The target is an HTH luxR-type domain-containing protein from Flavobacteriaceae; the chain used here may be one domain of it.

Target sequence: MTTHENILIGSDSSASLAAILKSLQTVNQYSFITATRMSDIIQISKSVQPVLIILSFRDNQNIINSLLSYNSNFSIPLLCLRQKNEHRELKIKEHIIVFTQSFEYGVQSNHLSTNIQGILKLIQHKATSATSCTQHSLLSNDQTKDLTRFTLELDQKKAVLDKIKERIKQLYADVDASTKAQLMSIVNTIKMTRNDRKHWDDFKRYFENINPNFLKTLSEKFPCLTAKDLKYCCYLKMNMSNEDIRLILGINQESVRTHKYRLKKKMVLKKHQDLRNYLQTFAS

Starting binder, 94 residues: RYRIRIRPRDPDADVRFILTLEPRRPDDPTLEDLRIDGNTITLTFSNFRPGASILIALGPAPIDAAEPYDPDSPDLRYRTERRDGFTFVRVRRR

Folding the sequences together gives this model.
């Protein structure tokens, strides 16, 4: 039918479908299939095998449950667009890849197109890494899917909290001293309630199941490495490209190059030494 | 601004609106709105330059022959083809 891969977009609102399609007009590598009924989402996912399914229903959980009910081995990545008044967290089984993003944030300012391109590159990168193993049984798809989901959710949550913090700071000049003090308290609460340590601990647990002793050995040999340095090394050990790392972390290419240079300096690597190859010498 | 309406030939047909859009090329019109009213789907495009065309695929089955209709855009021309359970509607602006 098509010479391009397909992205399936499901919504119970034609206005939402139009907004999503309009925001994705710069994504010219894929055919877009739209559907408004759950039964059609299920049939198309089975027959077409889209590379991504975008869901924008009032009850995204119901769609996910139905997909799993028809295929317990369902493996197509999902991007769920959450409406403003949707407060309930999705109940996600560990074997499926689900990303979430607010509808308003994703559809405005081209954030949806950027995130889709990042998601698809990340999924393609994992498939490439898996095929580089010749005769070995690969690590569980569930572990790999959990790691990808966790990483992307963590970086998106951090970006949202940082944006809220900066928007509050922009108000400081426009309010009186009493109001400014209240806003500063909110900013400090955001700083203290950021769950970086918990998210890092969860990521570390999943990564260490796949790569035993890597972080322990690395930390023991180079105690000067920060938590951010160690996370970056984990991404390199997973053989992620610099472009994929940039998209996941929400930083520019210049910052990725600078971070790589700084890590090589901390590890006392010579200019010609390949950091990725060096990291592969550590215990798995 | 250009509206493209597509409806079943049989007004009582139970129509499933499964819309497929091919990858957008630089000169393609911009989709501005999508509306489903009963058995009629309406697409609104901007930047539909003379000589430009788009391809709209509806399906797969059970959609019977769907006919494009737009009383407000007389310079649009339509070609409909059914293939493998899909209805393809090519829309060209003169």
């Amino acid at each position: 039918m098509t010479t391009h891969e397909n992205i399936l977009i499901g919504s119970d609102s034609s206005a939402s479908l139009a907004a999503i399609l309009k925001s994705l007009q710069t994504v010219n590598q894929y055919s877009f299939i739209t559907a408004t009924r759950m039964s059609d989402i299920i049939q198309i996912s089975k027959s077409v095998q889209p590379v991504l399914i975008i869901l924008s229903f009032r009850d995204n959980q119901n769609i996910i449950n139905s997909l799993l009910s028809y295929n317990s081995n369902f493996s197509i990545p999902l991007l769920c667009l959450r409406q403003k008044n949707e407060h309930r967290e999705l109940k996600i089984k560990e074997h499926i890849i689900v990303f979430t993003q607010s509808f308003e944030y994703g559809v405005q300012s081209n954030h949806l197109s950027t995130n889709i391109q990042g998601i698809l590159k990340l999924i393609q990168h994992k498939a490439t890494s898996a095929t580089s193993c010749t005769q070995h049984s690969l690590l569980s798809n569930d572990q790999t899917k959990d790691l990808t989901r966790f990483t992307l959710e963590l970086d998106q949550k951090k970006a949202v909290l940082d944006k809220i913090k900066e928007r509050i700071k922009q108000l400081y000049a426009d309010v009186d001293a009493s109001t400014k003090a209240q806003l500063m308290s909110i900013v400090n609460t955001i700083k203290m309630t950021r769950n970086d340590r918990k998210h890092w601990d969860d990521f570390k647990r999943y990564f260490e199941n796949i790569n035993p002793n890597f972080l322990k050995t690395l930390s023991e040999k180079f105690p000067c490495l920060t938590a951010k340095d160690l996370k970056y090394c984990c991404y390199l050990k997973m053989n992620m490209s610099n472009e994929d790392i940039r998209l996941i972390l929400g930083i520019n290419q210049e910052s990725v190059r600078t971070h790589k240079y700084r890590l090589k300096k901390k590890m006392v690597l010579k200019k010609h030494q390949d950091l990725r190859n060096y990291l592969q010498t550590f215990a798995s | 601004r250009y509206r493209i309406r597509i409806r079943p030939r049989d007004p009582d047909a139970d129509v499933r609106f499964i819309l497929t859009l091919e990858p957008r090329r630089p000169d393609d019109p911009t989709l501005e709105d999508l509306r489903i009213d009963g058995n009629t789907i309406t697409l609104t495009f901007s930047n539909f330059r003379p000589g430009a065309s788009i391809l709209i695929a509806l399906g797969p089955a059970p959609i019977d022959a769907a006919e494009p209709y737009d009383p407000d855009s007389p310079d649009l021309r339509y070609r409909t083809e059914r293939r493998d359970g899909f209805t393809f509607v090519r829309v060209r602006r003169r």

Every structure and every binding effect below was computed, and none was measured in the laboratory.

Trial 1 combined three edits to the starting design, the first incumbent: D14A in a loop, L19M in strand 2 and F88M in strand 8. Predicted affinity after these edits stood below that of the incumbent, which was kept. In the incumbent, binder Asp14 formed a salt bridge with target Arg37, and the backbone of Leu19 hydrogen-bonded with target Thr34. Phe88 had no steady contact with the target. No reliable bound model of the variant was obtained, so its new contacts are unknown. One likely cost is the charge lost at position 14, since alanine cannot pair with an arginine, but the three edits were never separated.

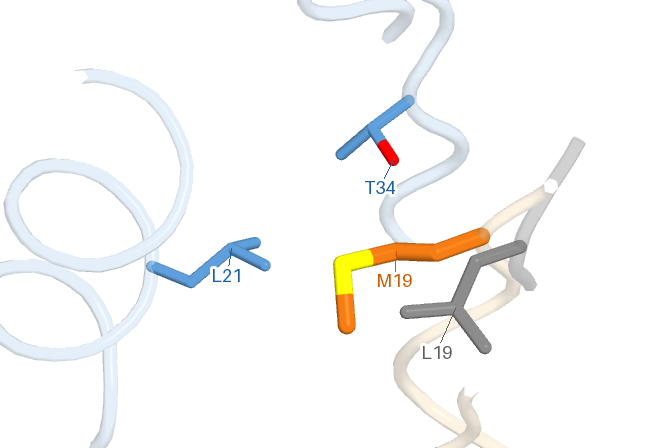
Close-up of L19M, with the old side chain in gray, the new one in orange, and target residues Leu21 and Thr34 in blue. Dashes in these pictures mark polar contacts in a single prediction; only those that persist from model to model count as bonds in the text.

Trial 2 returned to the starting design and tried P23L in a loop with D33H and I36K in strand 3. Predicted affinity for the target was reduced, and the incumbent stayed. Binder Pro23 had rested against target His4, Tyr30 and Ser31, while Ile36 lay against target Ser14. Asp33 made only slight contact with target Ala18. The variant gave no trustworthy pose. I36K may have hurt by putting a charge where a greasy side chain had been in contact, though P23L or D33H could equally be to blame.

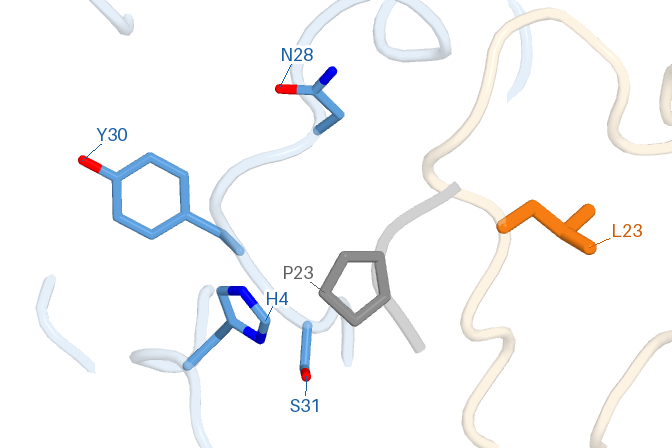
Close-up of P23L, with the variant laid onto the earlier design's pose and target residues His4, Asn28, Tyr30 and Ser31 drawn.

Trial 3 took the same incumbent and made F17M and E22L, both in loops, and D33E in strand 3. The interaction made by this variant was predicted to lose strength against the incumbent, so none of the edits was carried forward. All three original residues sat at the margin of the interface: Phe17 just reached target Thr34 and Ala35, Glu22 grazed target Ser31, and Asp33 grazed target Ala18. How the replacements sat could not be modelled with confidence. D33E keeps the negative charge, so charge loss cannot explain that edit. The loss of an aromatic ring at position 17 is one possible cause among several.

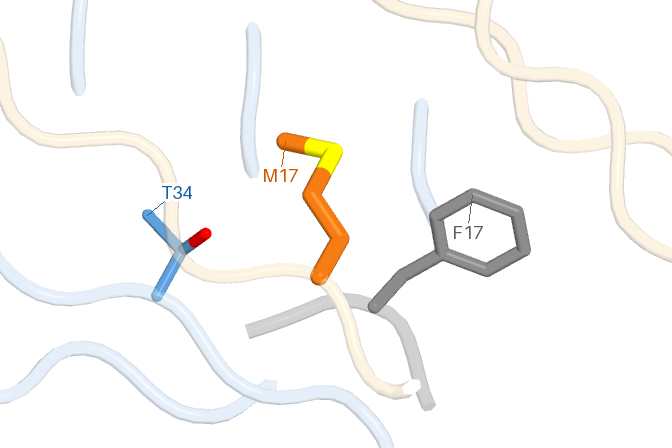
Close-up of F17M, with the variant laid onto the earlier design's pose and target residue Thr34 drawn.

Trial 4 edited two neighbors in strand 2, I18Q and L19I, together with R35M in strand 3. Predicted affinity after the three edits stood far below that of the incumbent, and the starting design remained in place. Binder Ile18 had pressed on target Asp40 and Ile44, Leu19 had bonded through its backbone with target Thr34, and Arg35 had lightly touched target Ser14. The variant's bound arrangement was too uncertain to read. Glutamine is polar and would be expected to suit target Ile44 less well than isoleucine did, but the size of the loss cannot be assigned to that edit alone.

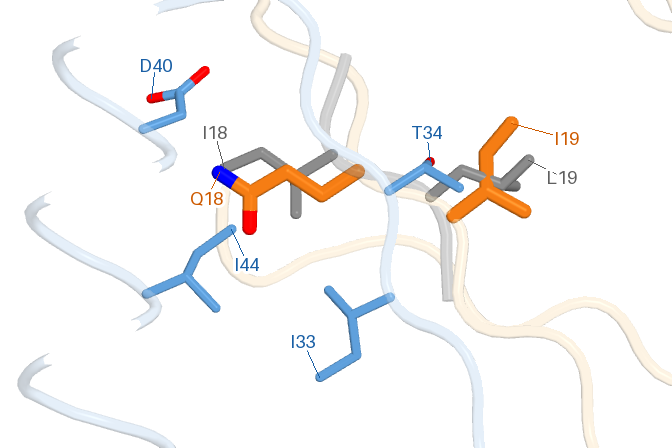
Close-up of L19I and I18Q, with target residues Ile33, Thr34, Asp40 and Ile44 drawn.

Trial 5 made a single edit to the starting design, L21F in strand 2. Predicted affinity for the target improved, and the variant became the new incumbent. Both the old leucine and the new phenylalanine lay against target Leu21, and both kept a backbone-to-backbone hydrogen bond with target Phe32. The kinds of contact were therefore unchanged. The likely gain is the larger greasy surface of an aromatic ring beside target Leu21, and because the edit stood alone, the improvement belongs to it.

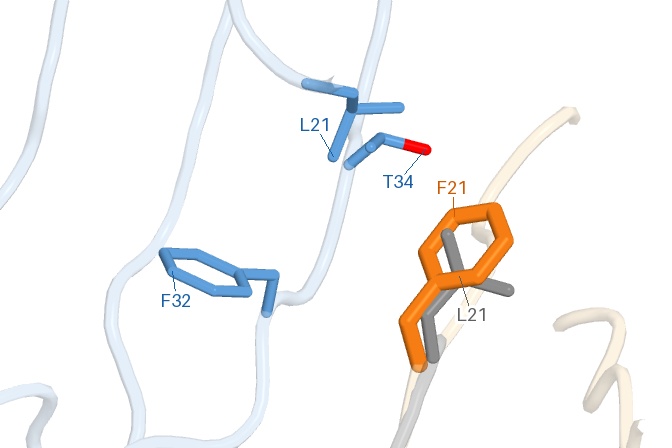
Close-up of L21F, with target residues Leu21, Phe32 and Thr34 drawn.

Trial 6, built on the design with Phe21, changed one strand 2 residue: L19N. The interaction made by this variant was predicted to lose a great deal of strength against the incumbent, and the edit was dropped. Binder Leu19 had met target Thr34 through its backbone, and the variant produced no dependable pose. The known contact does not show what the leucine side chain was doing. The plainest inference is that a polar side chain is poorly tolerated here, whether for binding or for the binder's own fold.

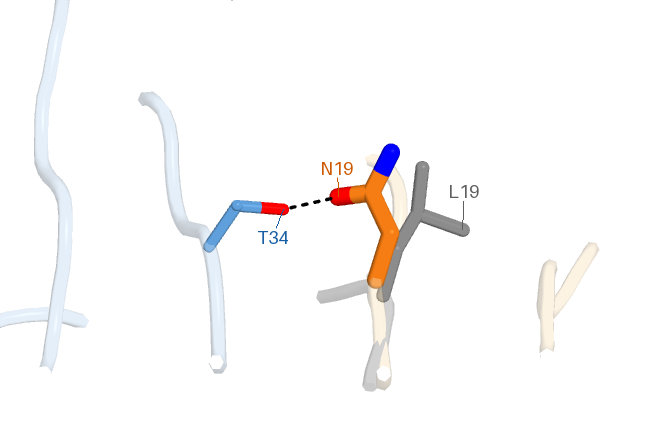
Close-up of L19N, with target residue Thr34 drawn.

Trial 7 combined F21Y in strand 2, E22M in a loop and E32D in strand 3. Predicted affinity after these edits stood far below that of the incumbent, which was retained. Binder Phe21 had covered target Leu21, Glu22 had brushed target Tyr30 and Ser31, and Glu32 had formed a salt bridge with target Lys22. No confident arrangement emerged for the new side chains. Tyrosine keeps the ring but adds a polar hydroxyl, and aspartate keeps the charge on a shorter side chain. Either change could matter, and the trial does not separate them.

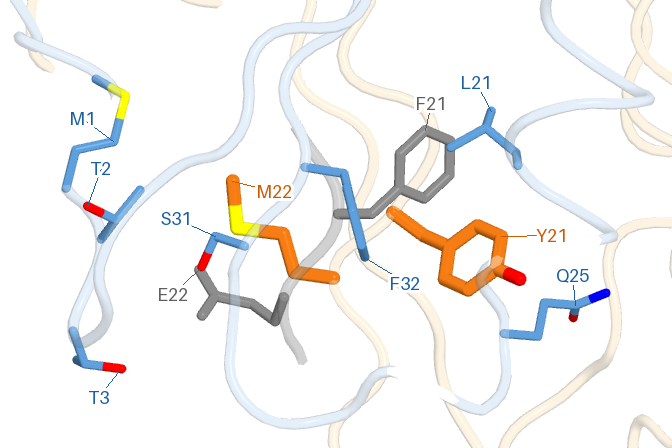
Close-up of F21Y and E22M, with the variant laid onto the earlier design's pose and target residues Met1, Thr2, Thr3, Leu21, Gln25, Ser31 and Phe32 drawn.

Trial 8 tried R16K in a loop, F21K in strand 2 and L31I in strand 3. Predicted affinity for the target was strongly reduced, and the incumbent held. Binder Arg16 had a salt bridge with target Asp40 and also lay against target Arg37, a neighbor of like charge. Phe21 and Leu31 both rested on target Leu21, and the backbone of Leu31 hydrogen-bonded to target Gln25. The variant's contacts could not be resolved. The likeliest problem is F21K, which would set a charged side chain against a greasy leucine, although the other two edits cannot be excluded.

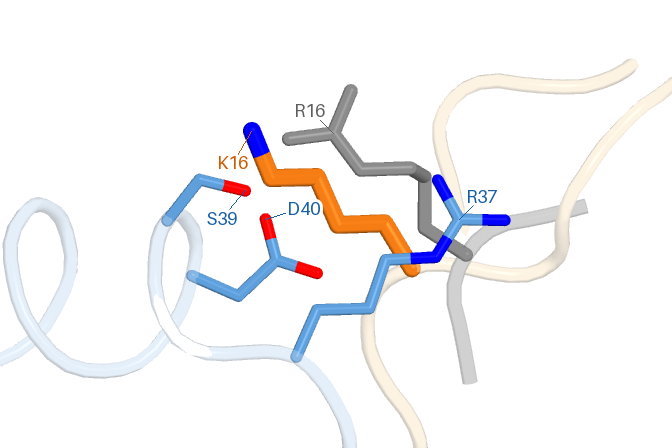
Close-up of R16K, with the variant laid onto the earlier design's pose and target residues Arg37, Ser39 and Asp40 drawn.

Trial 9 returned to a single edit, D14Y in a loop. The variant's interaction was predicted to be much weaker than the incumbent's, and the aspartate was kept. This time a bound model was available, and it showed a different pose. The salt bridge between binder Asp14 and target Arg37 was gone, and Tyr14 lay against target His4 instead. An uncharged tyrosine cannot replace that charge pairing, and the new aromatic contact apparently did not make up for it. Since this was the only edit, the large loss can be charged to it.

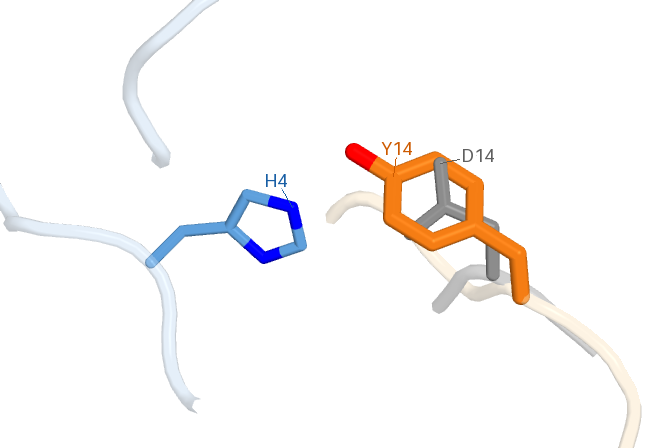
Close-up of D14Y, with the old binder laid onto the new pose and target residue His4 drawn.

Trial 10 edited three loop residues: D14E, F17R and R24I. Predicted affinity after the edits stood far below that of the incumbent, and none was adopted. Asp14 had paired with target Arg37, Phe17 had lightly touched target Thr34, Ala35 and Thr36, and Arg24 had lain against target Gln25. The variant gave no settled pose. D14E preserves the negative charge, so loss of charge is not the answer at that position. F17R again removed an aromatic ring, which may have contributed, but the blame remains shared.

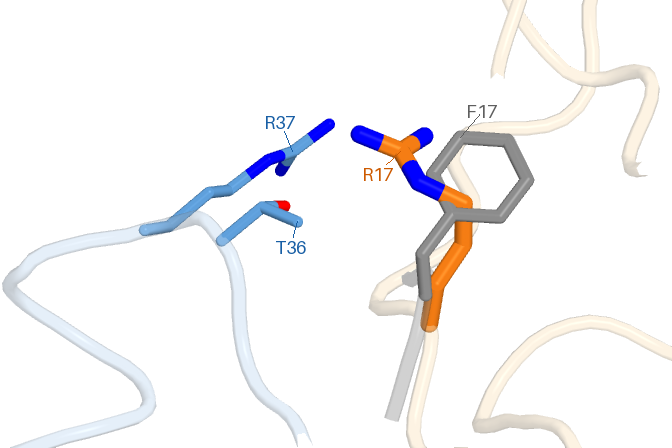
Close-up of F17R, with the variant laid onto the earlier design's pose and target residues Thr36 and Arg37 drawn.

Trial 11 joined E22P in a loop, R77D in strand 7 and D84G in a loop. Predicted affinity for the target improved, and all three edits were carried forward. Binder Pro22 kept the light touch on target Tyr30 and Ser31 that Glu22 had made, and position 77 had no steady contact before or after. Gly84 came into slight contact with target Thr148 and Leu152. The pose shifted, and the unedited Phe86 now lay against target Thr151. That added contact may have helped, but the trial cannot say which edit earned the gain.

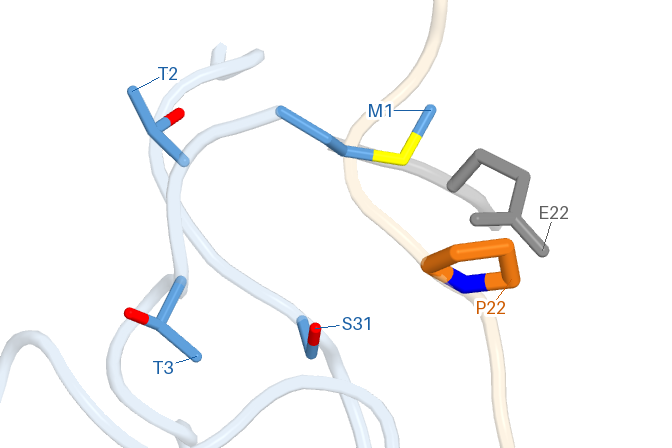
Close-up of E22P, with target residues Met1, Thr2, Thr3 and Ser31 drawn.

Trial 12 added D10S in a loop, T20I in strand 2 and F45Y in strand 4. The interaction made by this variant was predicted to gain strength over the incumbent, and it took over that role. Positions 10 and 45 had no steady target contact in either model. Thr20 had only grazed target Phe32, Ile33 and Leu147, whereas Ile20 settled firmly against Ile33. A larger greasy side chain plausibly suits that spot, though the edits were not tested apart. The shifted pose also lost some contacts: Arg16 against target Arg37, Phe86 against target Thr151, and a backbone hydrogen bond from Ile36 to target Ser14.

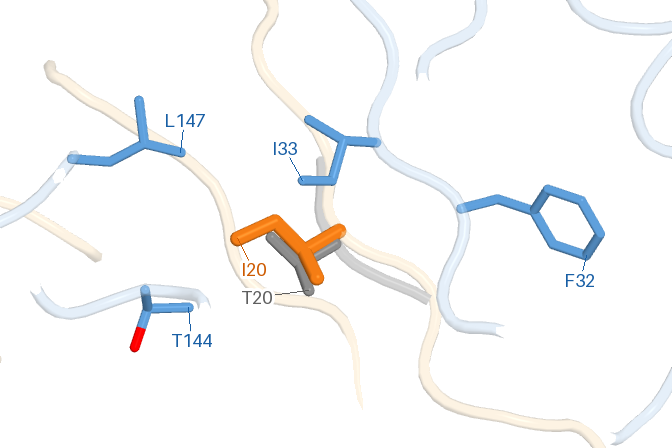
Close-up of T20I, with target residues Phe32, Ile33, Thr144 and Leu147 drawn.

Trial 13 changed one loop residue, R16Y. Predicted affinity after this edit stood below that of the incumbent, so Arg16 was kept. The arginine had formed a salt bridge with target Asp40 while sitting near the like charge of target Arg37. Tyr16 lay against Arg37 but had no salt bridge with Asp40. The pose also shifted, and the salt bridge between binder Asp14 and target Arg37 disappeared. The loss of charge pairing is a reasonable explanation for the decline.

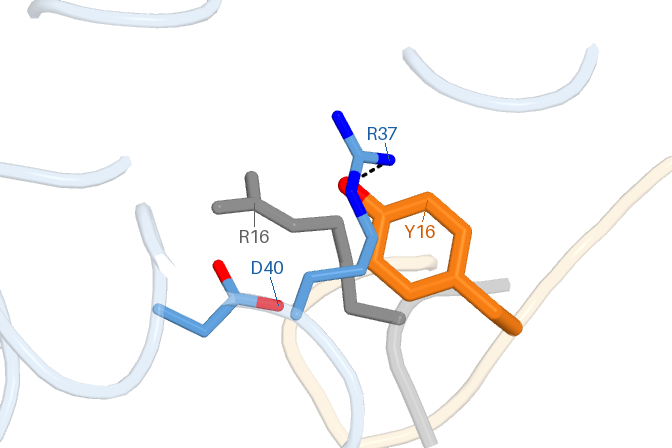
Close-up of R16Y, with the old binder laid onto the new pose and target residues Arg37 and Asp40 drawn.

Trial 14 combined I20V in strand 2, P22V in a loop and E32N in strand 3. Predicted affinity for the target was greatly reduced, and the incumbent was unchanged. Ile20 had rested on target Ile33, Pro22 had touched target Tyr30 and Ser31, and Glu32 had paired with target Lys22. No variant pose was firm enough to interpret. E32N removes the negative charge that paired with the lysine, a likely cost, but the two valines may also have contributed.

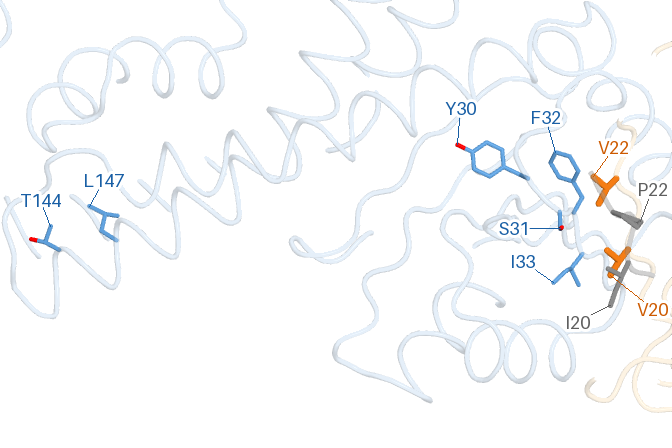
Close-up of I20V and P22V, with target residues Tyr30, Ser31, Phe32, Ile33, Thr144 and Leu147 drawn.

Trial 15 made the single loop edit P23A. The interaction made by this variant was predicted to keep the strength of the incumbent, and with no clear advantage the edit was not adopted. Pro23 had lain against target His4, Tyr30 and Ser31. In the variant, the backbone of Ala23 hydrogen-bonded to Ser31. The pose shifted, and three other binder residues found new contacts: Ile18 with target Phe150, Pro22 with target Gln143, and Phe88 with target Leu147. These gains may have offset the smaller side chain.

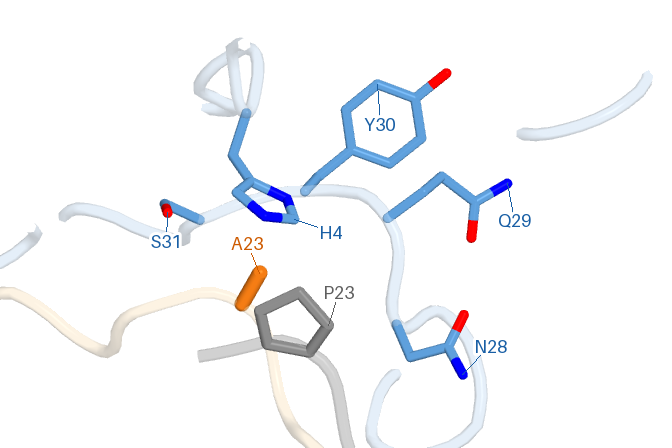
Close-up of P23A, with target residues His4, Asn28, Gln29, Tyr30 and Ser31 drawn.

Trial 16 tested F21M in strand 2 by itself. Predicted affinity after the edit stood below that of the incumbent, and phenylalanine stayed at position 21. Phe21 had covered target Leu21 and Thr34. Met21 still lay against Leu21 and kept the backbone pairing with target Phe32, but its contact with Thr34 was gone. Methionine is greasy but has no ring, so the aromatic surface itself seems to be worth something here.

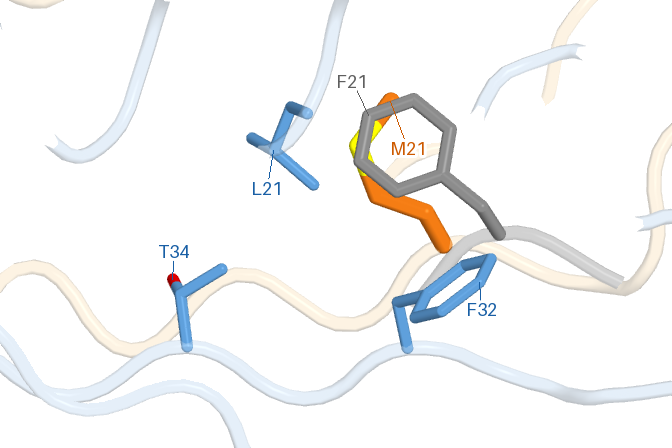
Close-up of F21M, with target residues Leu21, Phe32 and Thr34 drawn.

Trial 17 changed P8A in strand 1. Predicted affinity for the target improved, and the edit was accepted. Neither Pro8 nor Ala8 had a steady contact with the target, so any benefit must be indirect. The pose shifted: Arg16 now lay against target Arg37 and Asp40, and Ile20 reached target Leu147. These contacts fit the gain, but they do not show how a change at position 8 produced it.

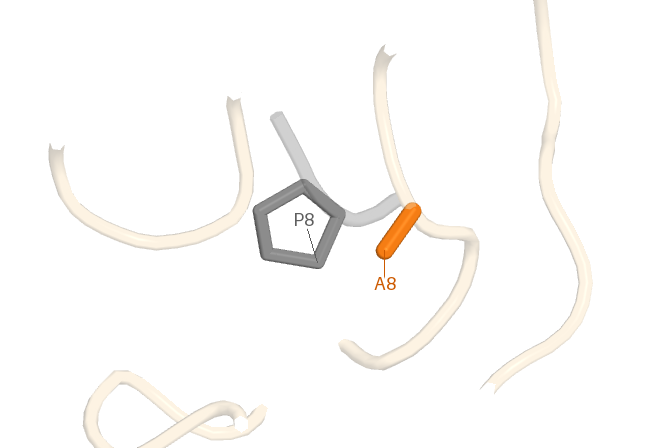
Close-up of P8A, where no target residue is close enough to be drawn.

The design from trial 17 was the overall best, with predicted affinity far above that of the starting binder. It carries L21F, E22P, R77D, D84G, D10S, T20I, F45Y and P8A.

Final binder: RYRIRIRARSPDADVRFILIFPPRRPDDPTLEDLRIDGNTITLTYSNFRPGASILIALGPAPIDAAEPYDPDSPDLDYRTERRGGFTFVRVRRR

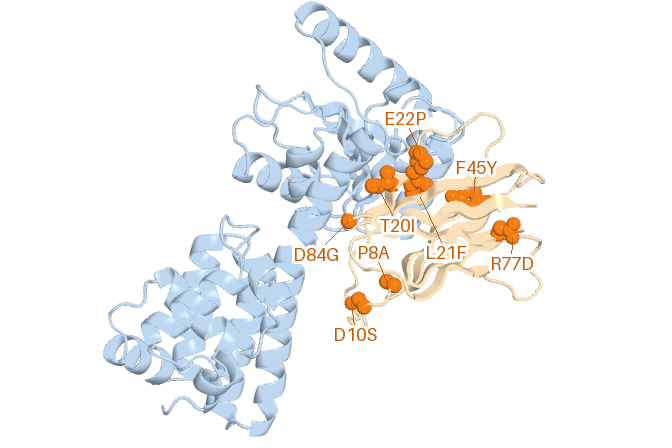
The whole final complex, with the target in pale blue, the binder in pale orange, and the side chains that differ from the start shown as orange spheres.

The predictions favor a binder whose strand 2 offers greasy side chains to this target. Position 21 has the clearest evidence: phenylalanine beat leucine and methionine in single-edit trials, and tyrosine and lysine appeared only in variants that fared far worse. Isoleucine looks suitable at position 20, against target Ile33 and Leu147, but it was always tested in company. Leucine should stay at 19, where asparagine alone was very costly. Isoleucine at 18 also merits keeping, on thinner evidence.

Around this greasy strand, charges need partners. Asp14 faces target Arg37, Arg16 faces target Asp40, and Glu32 faces target Lys22. Single edits support the first two; the case for Glu32 rests on combined edits. Even D14E and R16K, which preserve charge, came in losing combinations, so charge alone may not be enough.

Position 23 is more forgiving, since alanine matched proline. Proline at 22 was part of a favorable set, while leucine, methionine and valine there came only in losing ones. The main things to avoid are polar or charged replacements in the greasy strand and the removal of a paired charge. Finally, P8A is a reminder that a residue without target contact can still matter, even when the model does not reveal why.